Student: The starting design is a 67-residue minibinder against the bacterial tRNA threonylcarbamoyladenosine biosynthesis protein TsaE.

Target: MKTETFYTNSPEETKELGRRVGSSLKRGDVVALLGNLGSGKTVFVQGIAEGLGIKGHVRSPSFTIVNEYHGNIPLYHIDLYRLGNPDELTAIGIEDYFYTDGVTVIEWAETALDLLPPKYILIKFSCTDENIRRIEILSDG

Starting design: SEAERERRNFLRELAAARRRLRRVKREGSAEEFEESMRRTAAMFEFLYGENPELMREFRAMLREEAQ

How does it sit?

Tutor: All structures and outcomes here are computed predictions, unverified by measurement. On binder helix 2, F46 lies against target T3, L122, K124, E136, I137 and L138, with a backbone hydrogen bond to K124. Binder R39 and A42 touch target M1, while binder R39 and E50 form salt bridges with target D140 and R134, respectively. Target L113 meets binder L47 and, from helix 1, E13. Each step modifies the best design so far, the template.

Student: How does the variant with the replacements N9M and E35D bind compared with the start?

Tutor: It is predicted to bind more tightly and becomes the template. N9 has no steady partner, whereas the longer methionine reaches target E110. Position 35 makes no lasting contact either way. The added packing may help, but the two effects aren't separated.

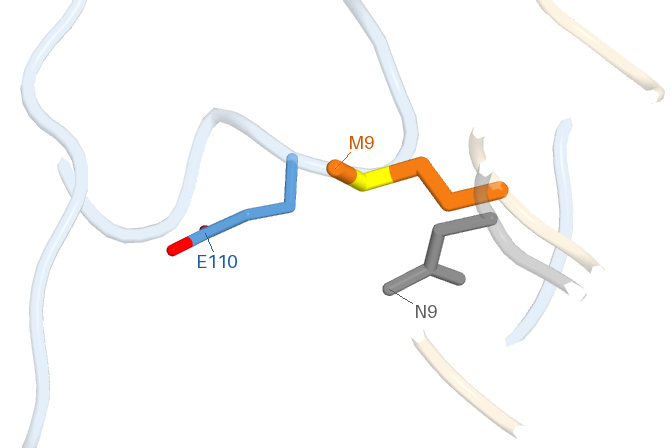
N9M beside target E110, with the old side chain gray, the new one orange and target residues blue. These views use one predicted model apiece and draw its polar contacts as dashes; the text follows the consensus of the predictions, so the two can differ.

Student: Do M9N, R39H, M43K and F46H make this a better binder?

Tutor: No, a far worse one in the model, with no reliable pose. In the template, M43 grazes target Y120, L122 and L138. Putting a charge there while making F46 more polar plausibly spoils a hydrophobic interface, though the contacts of M9 and R39 are also at stake.

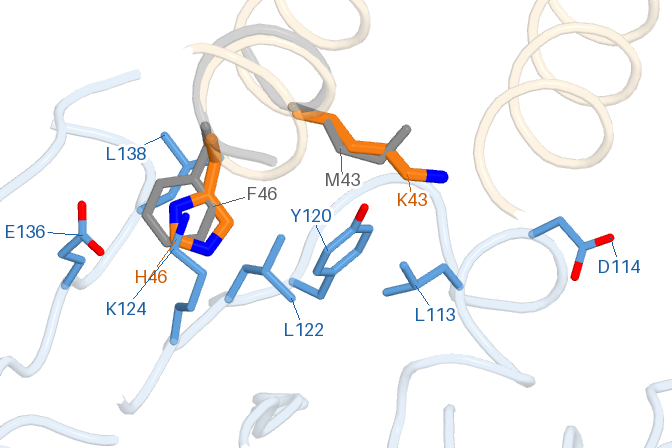
F46H and M43K laid onto the template's pose, near target Y120, L122, K124 and L138.

Student: Tell me whether M9F, E13Q, A16R and A42S affect binding.

Tutor: They seem to: predicted binding weakens sharply. The template's A16 and A42 rest against target D114 and M1, respectively, and arginine may be too large at 16. Without a dependable pose, no contacts can confirm that.

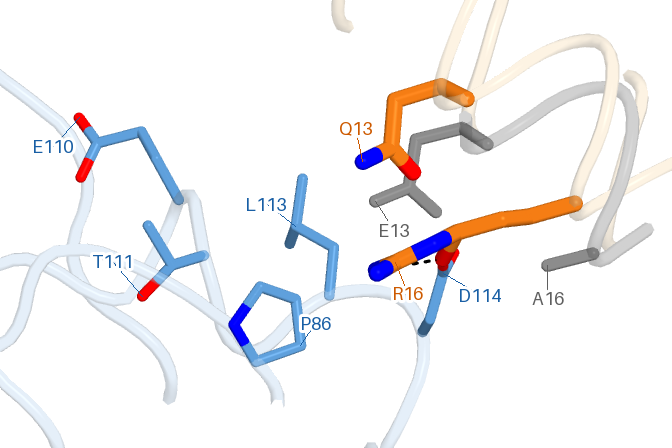
E13Q and A16R near target E110, L113 and D114.

Student: Would S36Q, R39F and M43A strengthen the grip?

Tutor: Yes, they strengthen modelled binding, and all three are kept. Unlike serine, Q36 hydrogen-bonds to the backbone of target P118. F39 gives up arginine's salt bridge but spreads across target M1, P118, K119 and Y120, while A43 remains in light contact. Elsewhere, binder R12 gains a salt bridge to target D114, binder R20 a hydrogen bond to target L116's backbone, and binder A42 contact with target L138. An aromatic ring may suit the proline and tyrosine of that target loop, but the credit is shared.

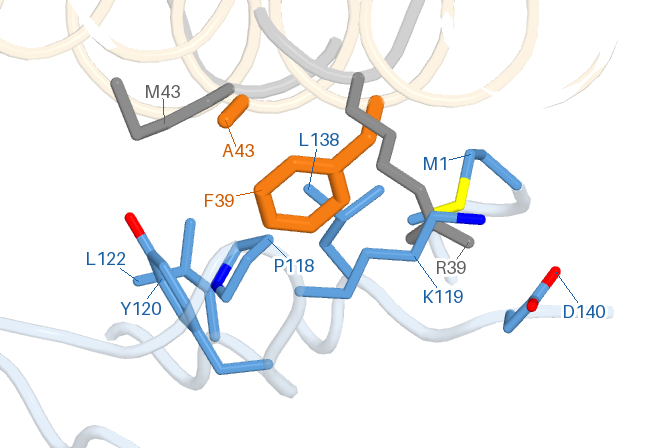
R39F and M43A with target M1, P118, K119, Y120 and L122.

Student: Does binding rise after E13V?

Tutor: Yes, predicted binding rises, and V13 joins the template. Both side chains touch target L113 and D114. Valine probably suits the leucine better and removes a negative charge beside the aspartate. Binder M9 also moves from target E110 to T111.

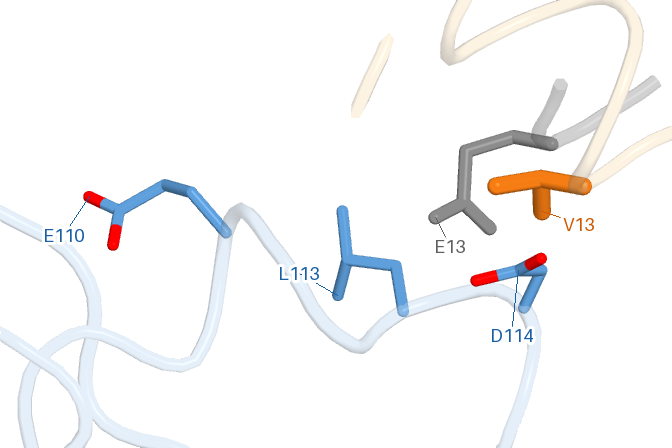
E13V beside target L113 and D114.

Student: Do M9R, Q36L and F39R strengthen the binder's hold?

Tutor: No, computed binding gets weaker. R9 touches target E110 instead of T111. Leucine's side chain cannot make Q36's hydrogen bond, and R39 loses target P118 and Y120 while bringing positive charge near target K119. The poorer fit to that loop is a likely cause.

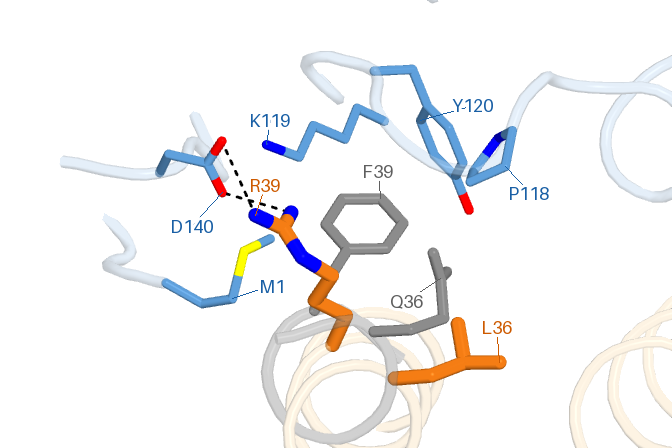
F39R and Q36L near target M1, P118, K119 and Y120.

Student: How does a variant with V13Q, R20Y, F46I and Y48F compare with the template?

Tutor: It is predicted to bind far more weakly. I46 keeps only target L122 and K124 from phenylalanine's broad footprint. Q13 loses target D114, Y20 lacks the bond to target L116, and F48 no longer brushes target L113. Binder F39 also slips off target M1 and P118, so several losses may add up.

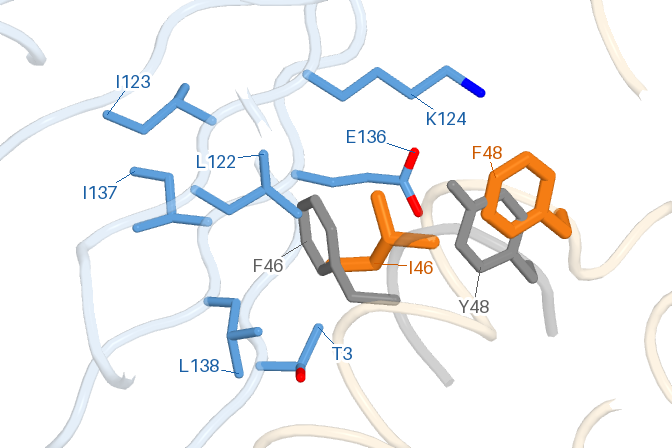
F46I and Y48F with target T3, L122, K124, E136 and L138.

Student: Does E45R make this a better binder?

Tutor: No, it's about the same in the model, so the template keeps E45. Although next to binder F46, neither side chain steadily engages the target, which may be why reversing the charge matters little.

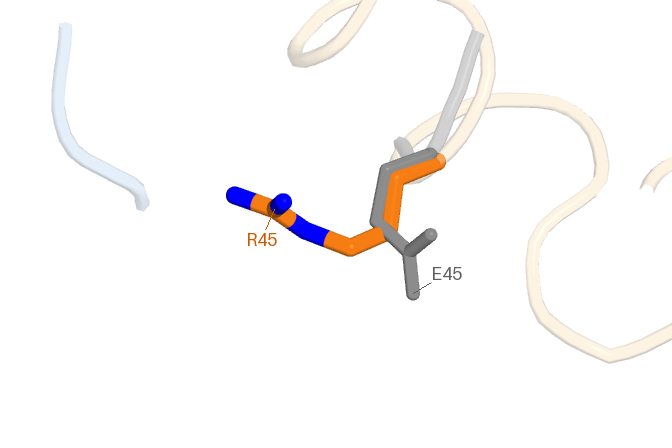
E45R, with no target residue close enough to draw.

Student: Tell me whether L11E, R19Q, M37A and F44I affect binding.

Tutor: They seem to: predicted binding improves, and all four carry forward. None has a steady target contact before or after, so their own contacts don't explain it. Binder D35 gains a salt bridge with target K119, which suggests an indirect effect.

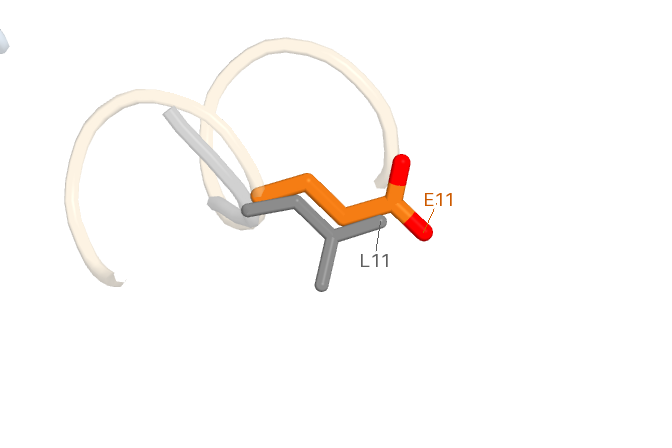
L11E, with no target residue near enough to show.

Student: Would A16S, R20Q and L47M tighten the grip?

Tutor: No, they weaken the modelled grip. S16 adds a hydrogen bond to target D114's backbone, but Q20 loses the one to target L116. M47 touches target L113 and L122 as leucine does. The lost bond, or a looser fit by flexible methionine, may outweigh the gain.

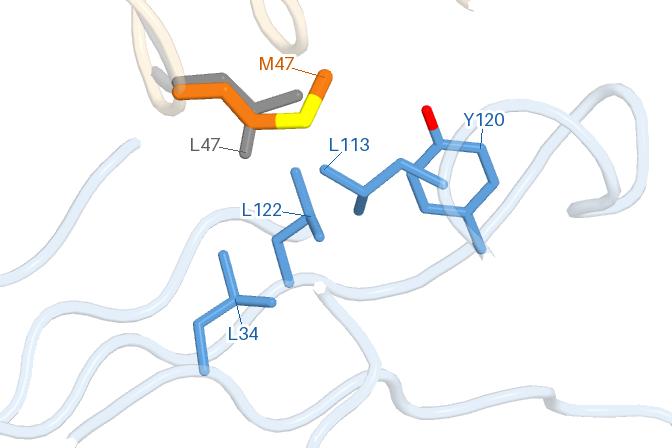
L47M among target L34, L113, Y120 and L122.

Student: Does binding rise after M9G, R12Q and L47K?

Tutor: No, it is predicted to fall steeply, and the binder's placement becomes uncertain. Judging from the template, lysine would put a charge against target L113 and L122, glutamine would forfeit the salt bridge to target D114, and glycine could loosen helix 1.

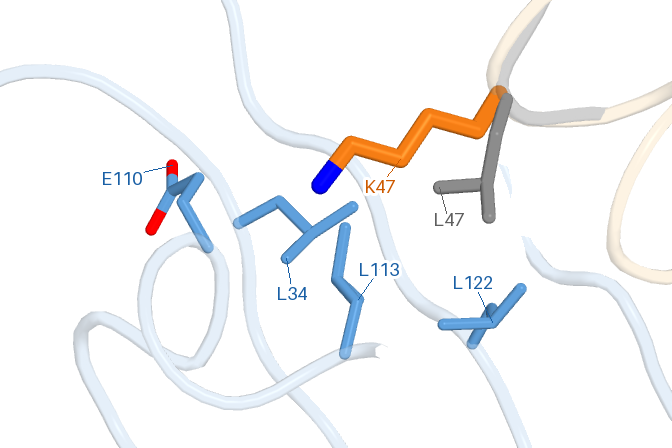
L47K laid onto the template's pose, near target L34, E110, L113 and L122.

Student: Does R20Y alone strengthen the hold?

Tutor: No, expected binding gets weaker. Tyrosine still rests on target P118 but loses the hydrogen bond to target L116's backbone. This step isolates position 20, and suggests that arginine's long reach and hydrogen-bond donors supply something packing alone doesn't.

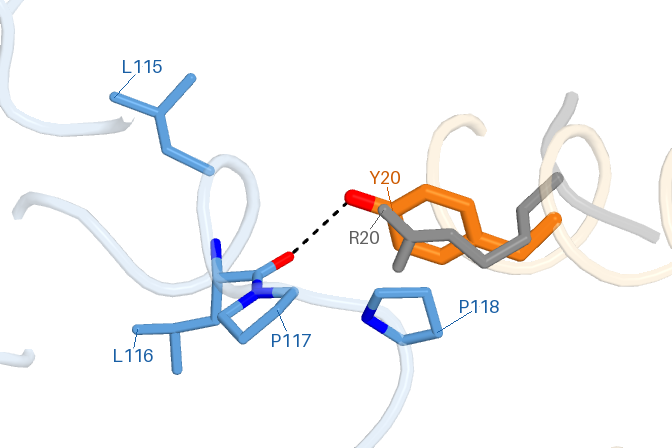
R20Y beside target L116, P117 and P118.

Student: How does the M9E variant bind compared with the template?

Tutor: It is predicted to bind about as well, and M9 stays. Glutamate keeps contact with target L113 but not T111, and binder V13 loses target D114. Those lost contacts appear dispensable, so methionine isn't essential here.

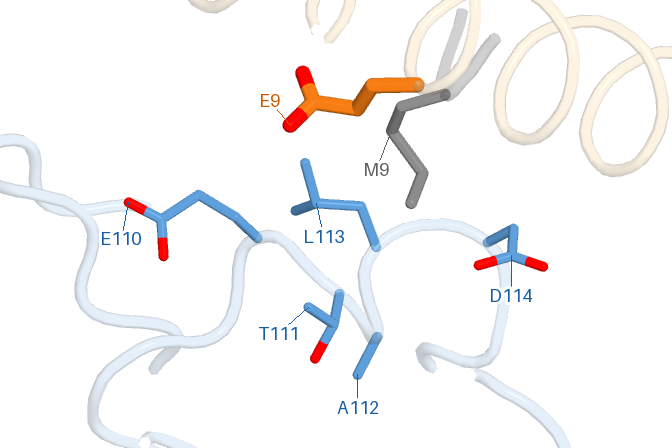
M9E near target T111, L113 and D114.

Student: Do Q36D and A43W make it a better binder?

Tutor: No, a much worse one by prediction. Where alanine touches target Y120, tryptophan hydrogen-bonds to it and also reaches target A32, L34, A109, E110, L113 and L122. But the pose shifts, binder R12 loses its salt bridge, and D36 lacks the bond to target P118. The bulky ring may wedge the binder out of place: more contact need not mean a better fit.

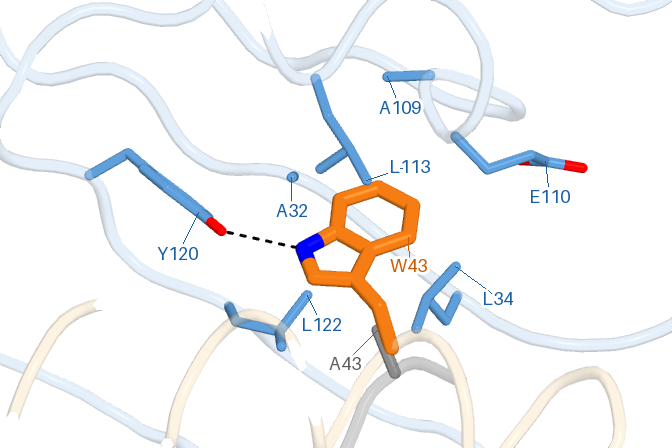
A43W, with the old binder laid onto the new pose, among target L34, L113, Y120 and L122.

Student: Tell me whether R12F and F39Y affect binding.

Tutor: They seem to: modelled binding weakens greatly, leaving no trustworthy pose. F12 cannot form a salt bridge with target D114, and Y39 adds a hydroxyl where the template's ring lies on the target loop around P118. Either or both could be responsible.

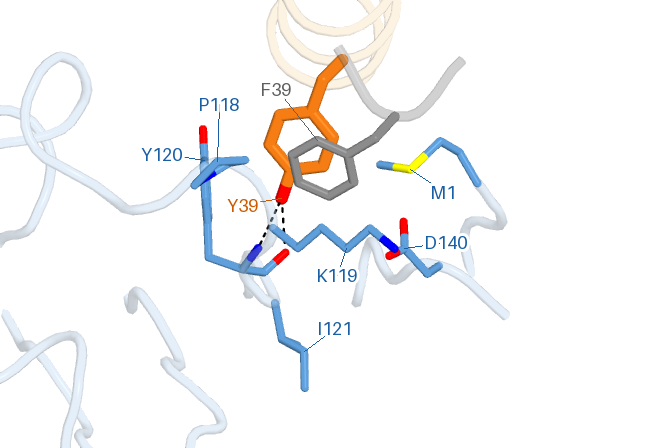
F39Y near target M1, P118, K119 and Y120.

Student: Would F46L strengthen the grip?

Tutor: No, it severely weakens the predicted grip. Leucine retains target L122, K124 and E136 and the backbone hydrogen bond, but loses target T3, I137 and L138. Being hydrophobic is apparently not enough; the broad, flat ring seems necessary to cover these strands.

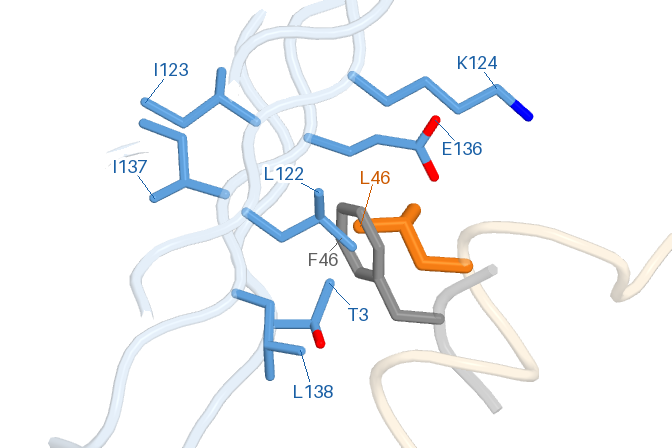
F46L against target T3, L122, K124, E136, I137 and L138.

Student: Which design comes out best?

Tutor: The template carrying N9M, L11E, E13V, R19Q, E35D, S36Q, M37A, R39F, M43A and F44I, which is predicted to bind far better than the start.

Final design: SEAERERRMFERVLAAARQRLRRVKREGSAEEFEDQARFTAAAIEFLYGENPELMREFRAMLREEAQ

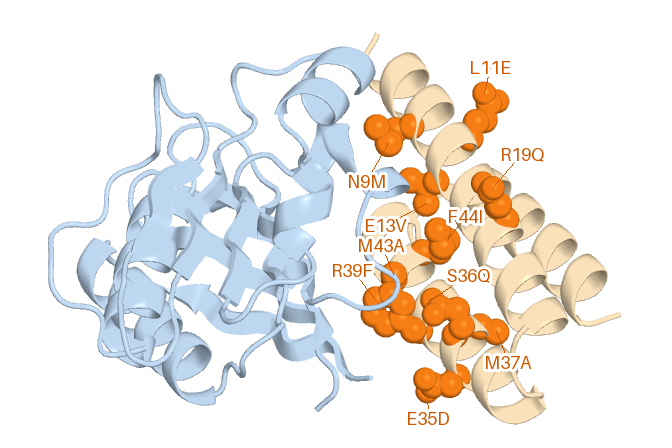
The final complex, with the target pale blue, the binder pale orange and side chains that differ from the start as orange spheres.

Student: What does this target want from a binder?

Tutor: The predictions favor a hydrophobic center: phenylalanine at binder position 46 across the target's strands, another at 39 on its loop, leucine at 47, and a small nonpolar residue such as valine at 13. Around it they favor long hydrogen-bond donors, binder R20 and Q36, reaching the target's backbone, and complementary charges, binder R12 and D35, facing target D114 and K119. Single replacements support F46, V13 and R20; the rest is inferred from grouped changes and contacts. Binder positions 9 and 45 each tolerate a change of charge.

The predictions argue against shrinking F46, losing R20's hydrogen bond or putting an acid at 13, and, less certainly, against positive charge at 39, 43 or 47 and a bulky ring at 43.